Engineer: The target is a DUF3841 domain-containing protein from Clostridiaceae.

Target sequence: MENTTLFTRQHENALIILEKEGVFRIKPEWIYRKYDDVSTHFIKKYDWLSYQSHKRVPRPSGVTYPIWCSVDEGYMLREIPGEVVIKLSIPTDQIIYFDSAKWDLILNHMYVPKNQEDEKAFYAELKARGIQNPFTLLDDSESRFHPDLVQRIRNSWERVFEIDEWTMFRVQANIWEFSLNQVLDVSK

Starting minibinder: MLEEIKELIKQLKEIKNIDDDKVRKLLKEIRKLLFEDGSSANYQIIVIRSGDHYRVYLFESFID

This is the structural model for those sequences.
């Protein structure tokens, strides 16, 4: 079985959870607390990401959201007071890779283009239809007017799992859980 | 964070009238600079349209 080294930054209390429970998983209330003002926005996108990720690596029972990891020590998350960086050895077939630049587009309700030509064509089509401010297309009040565009935008988000060019700072990884015996090192 | 990135975030926060094309272009440039700096994994920038203005959020870490 092949393993891959990953890095994740977590609240230091994650170590207490690992010691007591033997496994670490994201708890949904942590998302609610962290993103308080915008948690509804994030929940919709994380629900979508969790659903799509399950199709690639089955989600364990009782797990809702994945753990975010960096793929390289040189581009891993920087230390923050109260948090630790955990170095992990994870079976490669449990890892869901994705493009973080494409994820940023999804978080902002944007079309994920295939390439520059596709991007130019998409936004030219919006102009031809008289759509000056497309962010509201995914708003419930506006989505009724252009259902074909809404579907096209939502369908484009699946490209987040297509790695066009493997770059260690752009590619990131999600896993559903990790166990204490998969921890190689902890640094603060 | 590079001062250039901070300046672009400031421009994003200072947008007075809805202009989604400008927001999209600023976010694209910010993301490009974050990649070049090697710090893209450390920041999330979220723009929420709220009526006739934008709310801009900067988060320093991923979900945990």
């Amino acid at each position: 079985m092949e393993n891959t080294t990953l890095f994740t930054r977590q609240h230091e209390n994650a170590l207490i959870i690992l010691e007591k429970e033997g496994v670490f998983r994201i708890k949904p209330e942590w998302i609610y607390r962290k993103y308080d003002d915008v948690s509804t926005h994030f929940i919709k996108k994380y629900d979508w990401l969790s659903y799509q990720s399950h199709k690639r690596v089955p989600r364990p029972s009782g797990v809702t959201y994945p753990i975010w990891c960096s793929v390289d020590e040189g581009y891993m998350l920087r230390e923050i007071p109260g948090e630790v960086v955990i170095k992990l050895s994870i079976p490669t077939d449990q890892i869901i890779y994705f493009d973080s630049a494409k994820w940023d587009l999804i978080l902002n309700h944007m079309y994920v283009p295939k390439n520059q030509e596709d991007e130019k064509a998409f936004y030219a089509e919006l102009k031809a239809r008289g759509i000056q401010n497309p962010f509201t297309l995914l708003d419930d009040s506006e989505s009724r007017f252009h259902p074909d565009l809404v579907q096209r935008i939502r369908n484009s988000w699946e490209r987040v799992f297509e790695i066009d060019e493997w770059t260690m700072f752009r590619v990131q990884a999600n896993i559903w859980e990790f166990s204490l015996n998969q921890v190689l090192d902890v640094s603060k | 964070m590079l001062e250039e990135i901070k300046e672009l975030i400031k421009q994003l926060k200072e947008i007075k009238n809805i202009d989604d094309d400008k927001v999209r272009k600023l976010l694209k440039e910010i993301r490009k600079l974050l990649f070049e700096d090697g710090s893209s994994a450390n920041y999330q920038i979220i723009v929420i349209r709220s009526g006739d203005h934008y709310r801009v959020y900067l988060f320093e870490s991923f979900i945990d």

Analyst: Every structure and every effect on binding here comes from computation, not experiment.

Engineer: Binder Asp20 hydrogen-bonds and packs along target Asn133 to Phe135, while binder Ser61 grazes target Lys34. Does predicted binding rise after D20L+S61R?

Analyst: No, it falls sharply, and no reliable pose emerges. Leucine cannot make aspartate's side-chain hydrogen bond, which may matter, though the arginine could also be responsible.

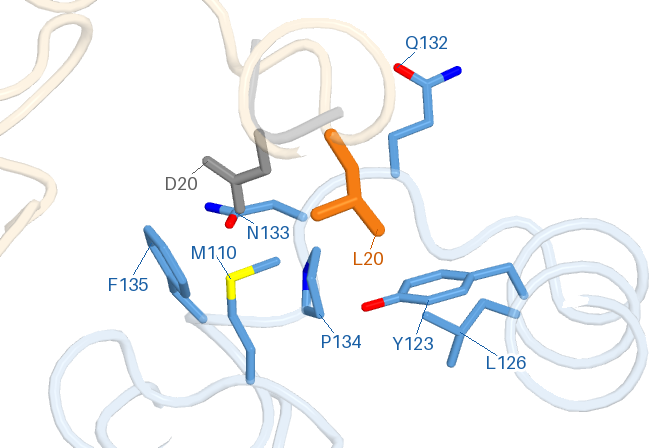
D20L near target Asn133, Pro134 and Phe135, with the old side chain gray, the new one orange and target residues blue. The close-ups each come from a single predicted structure, whose polar contacts are dashed; only those that persist from model to model count as bonds in the text.

Engineer: Binder Phe35 rests on target Ala101, Phe169 and Arg170, and binder Phe59 on target Tyr35, Val38 and Phe42. How would you describe the impact of F35V+F59D?

Analyst: Negative, most likely. Val35 reaches only target Arg170, and Asp59 trades its packing for a salt bridge with target Lys34. One charge pair probably cannot replace two aromatic contacts.

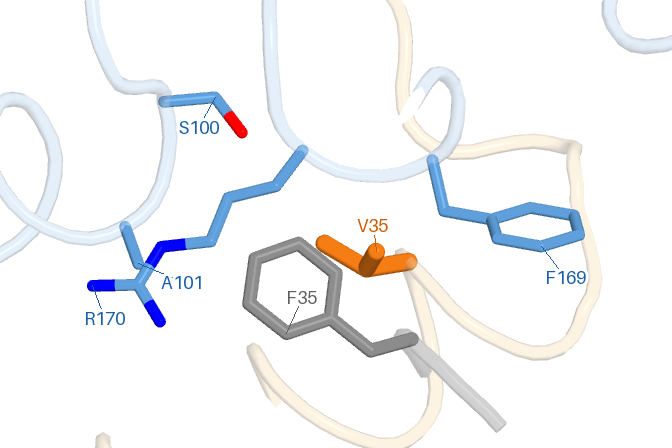
F35V beside target Ala101, Phe169 and Arg170.

Engineer: Binder Arg31 forms a salt bridge with target Asp104, and binder Ile63 lies against target Ile31, Tyr46 and Trp68. Does R31A+I63Y make a better or worse binder?

Analyst: A worse one, by prediction. Tyr63 keeps that packing and adds hydrogen bonds to target Pro66 and Trp68, but Ala31 loses steady contact. Shortening that helix side chain may cost more than tyrosine adds.

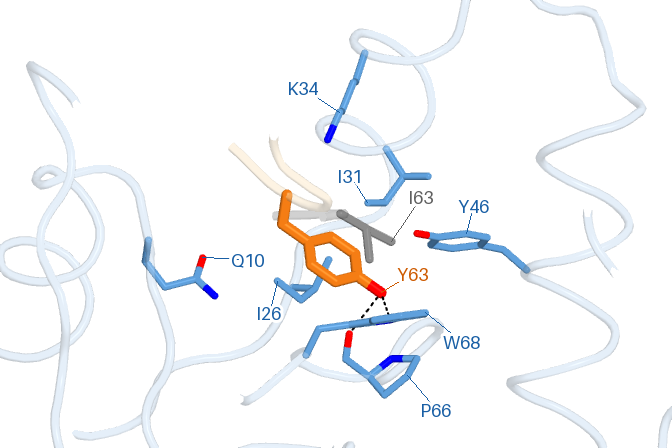
I63Y among target Ile31, Tyr46, Pro66 and Trp68.

Engineer: Does F35I+I45N sacrifice binding strength? It replaces the binder's ring on target Ala101, Phe169 and Arg170, and a strand residue whose backbone bonds to target Asn108.

Analyst: Yes, heavily, in the prediction, which finds no dependable pose. Isoleucine may be too short at 35, or asparagine may weaken the strand.

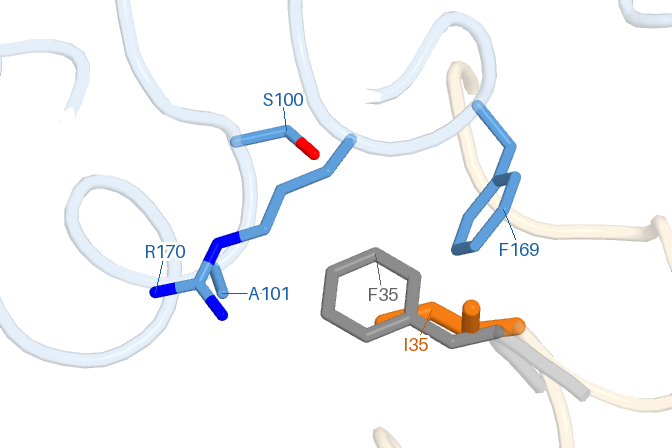
F35I overlaid on the earlier pose, near target Ala101, Phe169 and Arg170.

Engineer: Binder Ser40, in a loop, hydrogen-bonds to the backbone of target Phe169. Determine whether binding rises after S40L.

Analyst: Yes, it is predicted to rise, and this becomes the working design. Leu40 has no steady target contact, but binder Asn42 gains hydrogen bonds to target Tyr75 and Gln172, and binder Arg55 pairs with target Asp37. The benefit seems indirect, perhaps from a resettled loop.

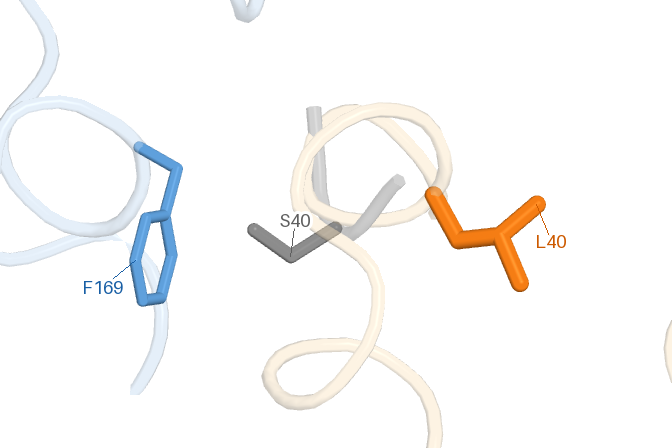
S40L beside target Phe169.

Engineer: Binder Ile46 touches target Phe42 and Leu107. Binder Phe62 packs against target Trp68, Leu77 and their neighbors, with a backbone bond to Lys34. What is the impact of I46V+F62N?

Analyst: Positive, most likely, so both join the working design. Val46 keeps its partners and adds target His41. Asn62 retains target Lys34 and Leu77 and bonds to the Arg9 backbone. Either a snugger strand or the new polar contact could explain it.

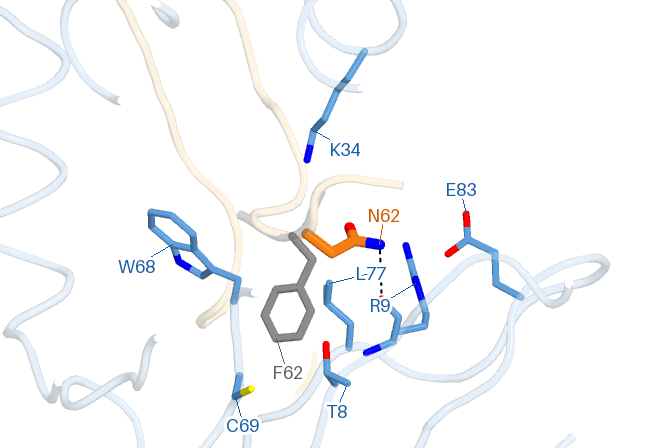
F62N near target Arg9, Lys34, Trp68 and Leu77.

Engineer: Binder Asp21 has no steady target contact, and binder Ala41 leans on target Phe169. Is the binder better or worse with D21A+A41G?

Analyst: Neither; predicted binding stays comparable, and the working design stands. Ala21 remains uninvolved, while Gly41 bonds backbone to backbone with target Phe169, perhaps offsetting lost packing.

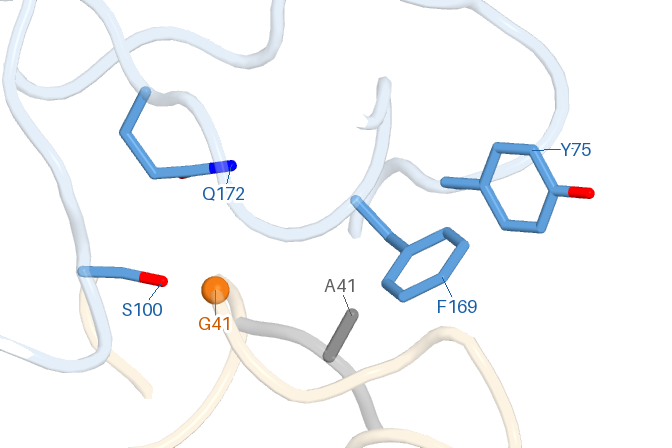
A41G beside target Phe169.

Engineer: Does D20S+I45Q sacrifice strength? The old binder residues hold target Asn133 to Phe135 and target Asn108, respectively.

Analyst: Yes, the modelled loss is large. Ser20 bonds to target Gln132 and touches Asn133 but releases Pro134 and Phe135. Gln45 keeps its backbone bond and adds one to target Asp104. As with leucine, losing aspartate's hold on that loop may be costly, though neither substitution is isolated.

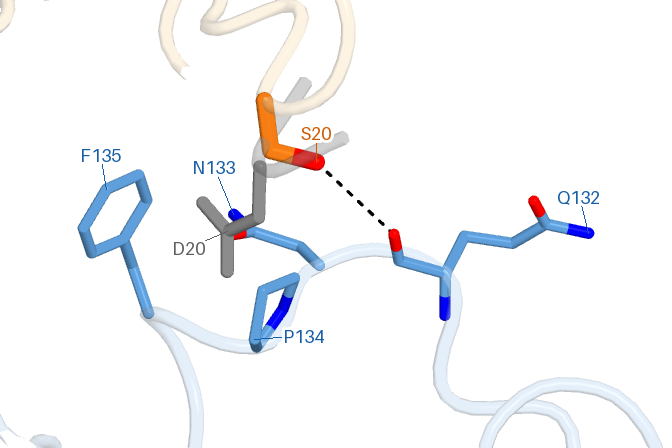
D20S along target Gln132 to Phe135.

Engineer: Binder Lys28 pairs with target Glu119, while binder Gln44 bonds to target Tyr35 and touches Leu107. Does binding rise after K28H+Q44I?

Analyst: No, it stays flat in the prediction, so neither is kept. His28 loses steady contact, and Ile44 packs against target Phe42 and Leu107. The polar contacts may be dispensable, or the added packing may compensate.

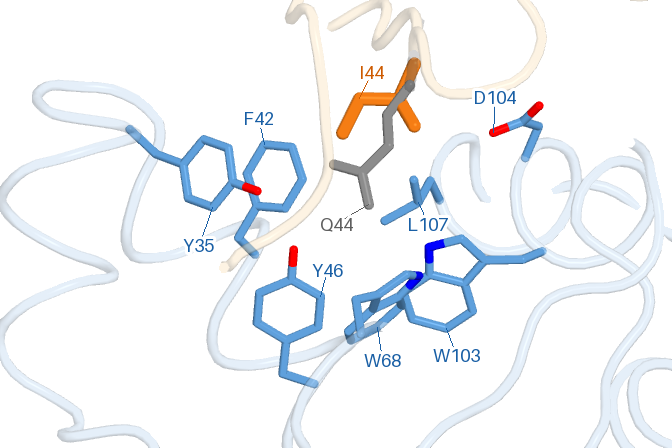
Q44I near target Tyr35, Phe42 and Leu107.

Engineer: How would you describe the impact of K28N+R49K? Binder Lys28 still pairs with target Glu119, and binder Arg49 rests on target Thr136.

Analyst: Negative, most likely. Lys49 adds a hydrogen bond to target Thr136, but Asn28 only skims target Met110 and Glu119, and binder Arg24 also loses its Glu119 bridge. Since the histidine design held level, losing Lys28 alone is an incomplete explanation.

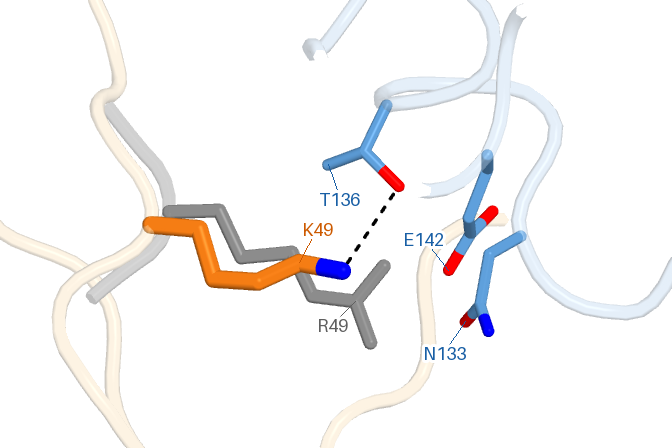
R49K beside target Thr136.

Engineer: Binder Asn42 hydrogen-bonds to target Ser70, Tyr75 and Gln172, and binder Ile45 bonds to target Asn108. Better or worse with N42D+I45E?

Analyst: Much worse, by prediction, with no trustworthy pose. Aspartate lacks asparagine's hydrogen-bond donor. Also, every polar replacement of Ile45 accompanies a large loss, suggesting the strand needs a hydrophobic residue there, although each comes with another substitution.

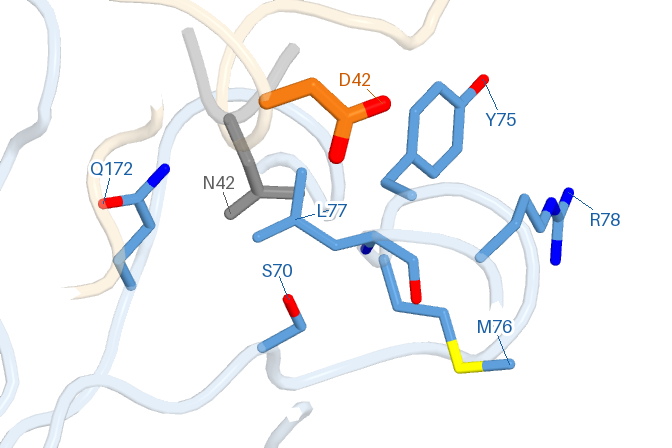
N42D overlaid on the earlier pose, near target Ser70, Tyr75 and Gln172.

Engineer: Binder Ile18 touches target Asn133, and binder Ile48 touches target Val38. Does I18Y+I48Y sacrifice strength?

Analyst: No, predicted strength is preserved, but the working design stays unchanged. Tyr18 merely brushes target Asn133, and Tyr48 still meets Val38. The larger rings apparently find nothing more to grip.

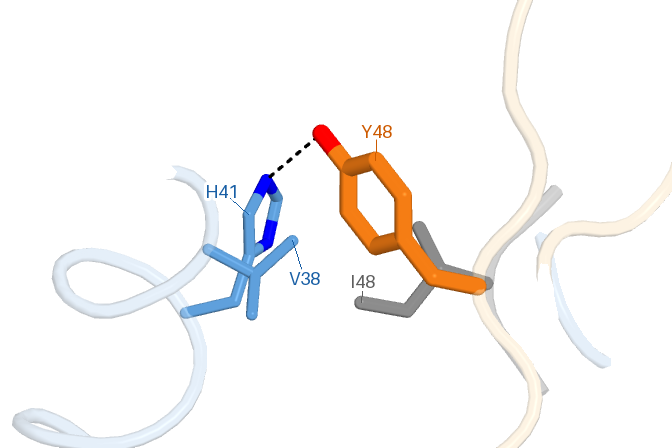
I48Y beside target Val38 and His41.

Engineer: On the binder's second helix, Arg24 packs against target Met110 and Tyr123 and pairs with Glu119, while Arg31 pairs with target Asp104. Determine whether binding rises after R24I+R31I.

Analyst: Yes, it rises in the model, giving a new working design. Ile24 keeps target Met110 and Tyr123 and adds Pro134 and Phe135. Ile31 covers target Ala101, Asp104 and Leu105. This largely nonpolar surface seems to prefer packing to salt bridges, provided the side chain reaches it, which alanine at 31 does not.

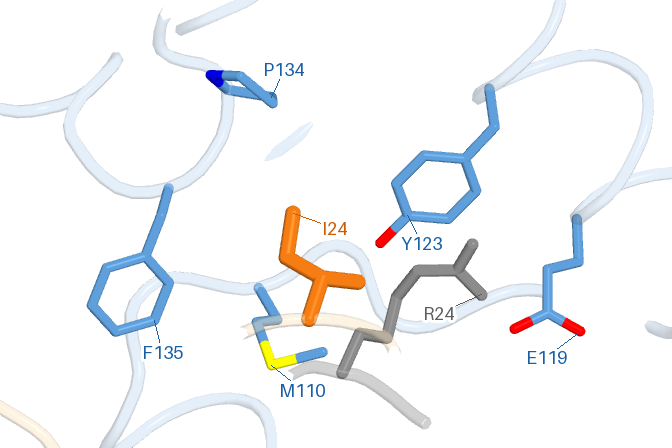
R24I among target Met110, Glu119, Tyr123, Pro134 and Phe135.

Engineer: Binder Gly38, in a loop, grazes target Tyr75 and Phe169, and binder Gln44 lies on target Leu107. What is the impact of G38E+Q44R?

Analyst: Strongly negative, most likely, and the pose cannot be placed with confidence. The loop may need glycine's flexibility, or arginine may crowd the interface.

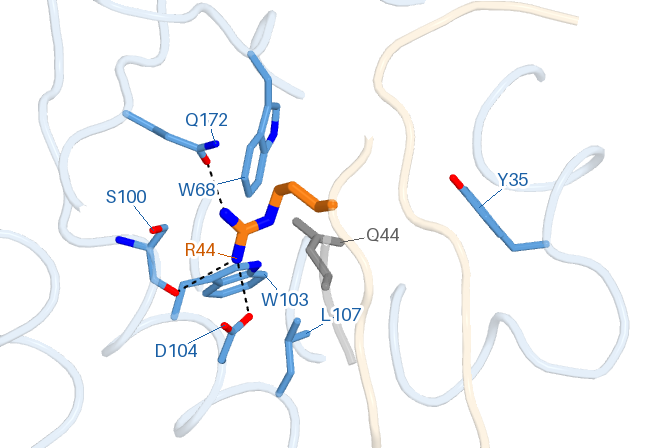
Q44R near target Asp104, Leu107 and Gln172.

Engineer: Does G38E+Y57L make a better or worse binder? Besides Gly38's light contacts, binder Tyr57 bonds to target Asp37 and packs on Val38.

Analyst: A far worse one, by prediction. Glu38 bonds to target Tyr75 and packs against it and Phe169, while Leu57 keeps only target Val38. Contacts with target Phe135 and Thr136 weaken elsewhere, so a local gain may come with a shifted fit.

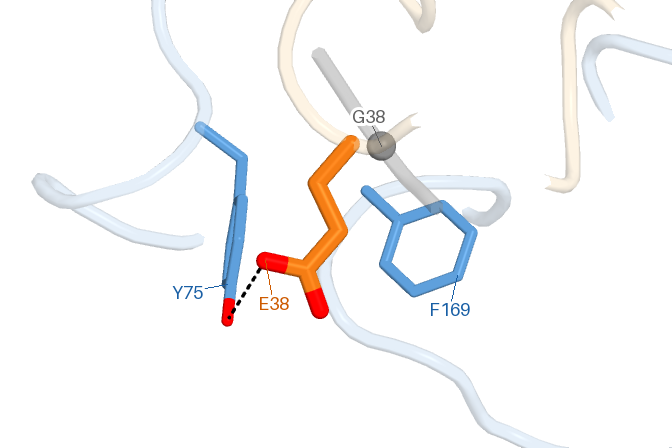
G38E beside target Tyr75 and Phe169.

Engineer: Does G38E+E60P sacrifice strength? Gly38 is as before, and binder Glu60 pairs with target Arg9, touches Leu77 and bonds through its backbone to Lys34.

Analyst: Yes, severely, in the model, which settles on no credible pose. Proline removes a charge and a backbone donor from the strand. Still, all three G38E designs fall steeply, making that substitution a shared suspect.

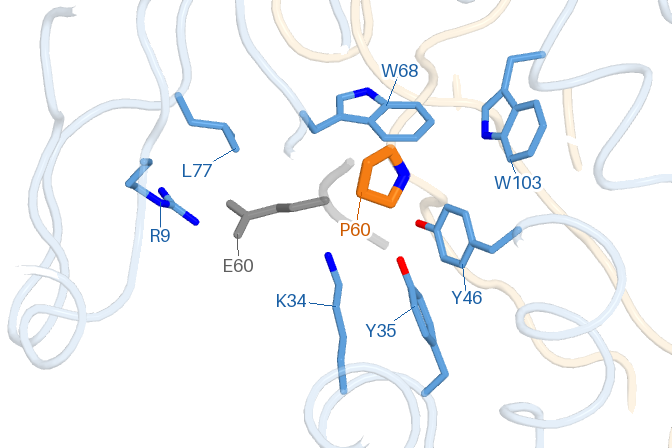
E60P overlaid on the earlier pose, near target Arg9, Lys34 and Leu77.

Engineer: Binder Gln44 touches target Leu107, and binder Ile63 nestles among target Ile26, Trp30, Ile31 and Tyr46. Does binding rise after Q44R+I63S?

Analyst: No, it is predicted to fall. Arg44 keeps target Leu107 and gains a salt bridge with Asp104 and a hydrogen bond to Gln172. Ser63, however, leaves the hydrophobic pocket, and binder Asn62 loses its hydrogen bonds. That lost anchorage probably outweighs the gains.

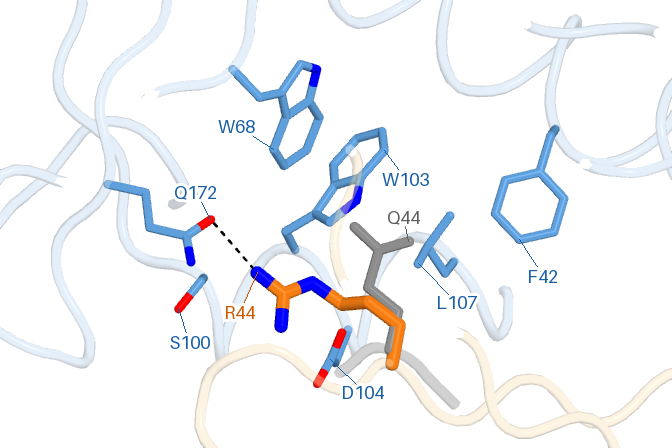
Q44R near target Asp104, Leu107 and Gln172.

Engineer: Which design is best overall?

Analyst: The one carrying S40L+I46V+F62N+R24I+R31I, predicted to bind far better than the start, with a confidently modelled interface.

Final sequence: MLEEIKELIKQLKEIKNIDDDKVIKLLKEIIKLLFEDGSLANYQIVVIRSGDHYRVYLFESNID

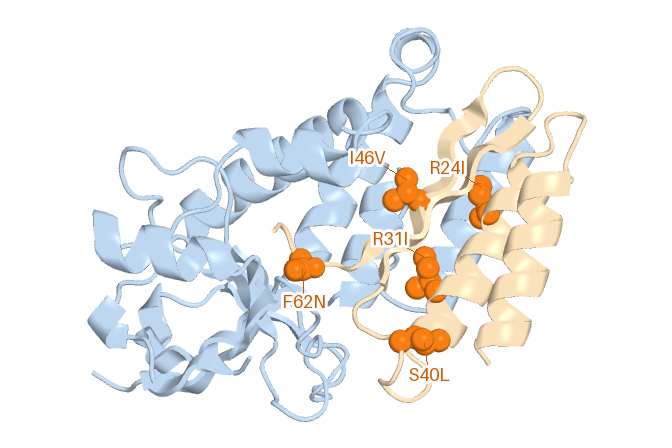
The final complex, with the target pale blue, the binder pale orange and side chains that differ from the start as orange spheres.

Engineer: What does this target want from a binder?

Analyst: The predictions favor a hydrophobic helix face: binder Ile24, Leu27 and Ile31 over target Met110, Phe135 and Leu105, with aromatic Phe35 against target Ala101 and Arg170. On the strands, they favor Ile45 and Val47 bonding through their backbones to target Asn108, and Val46 and Phe59 packing around target Phe42. Binder Ile63 fills the pocket by target Trp30 and Tyr46.

The favored polar anchors are binder Asp20 at target Phe135's backbone, Asn42 at target Tyr75 and Gln172, and Glu60 and Asn62 at target Arg9 and Lys34. Leucine at binder position 40 seems to help indirectly.

The predictions discourage glutamate at binder position 38, polar residues at 45, replacing Asp20, and small side chains at 31, 35, 59 or 63. Those warnings rest on paired substitutions, so individual blame remains uncertain.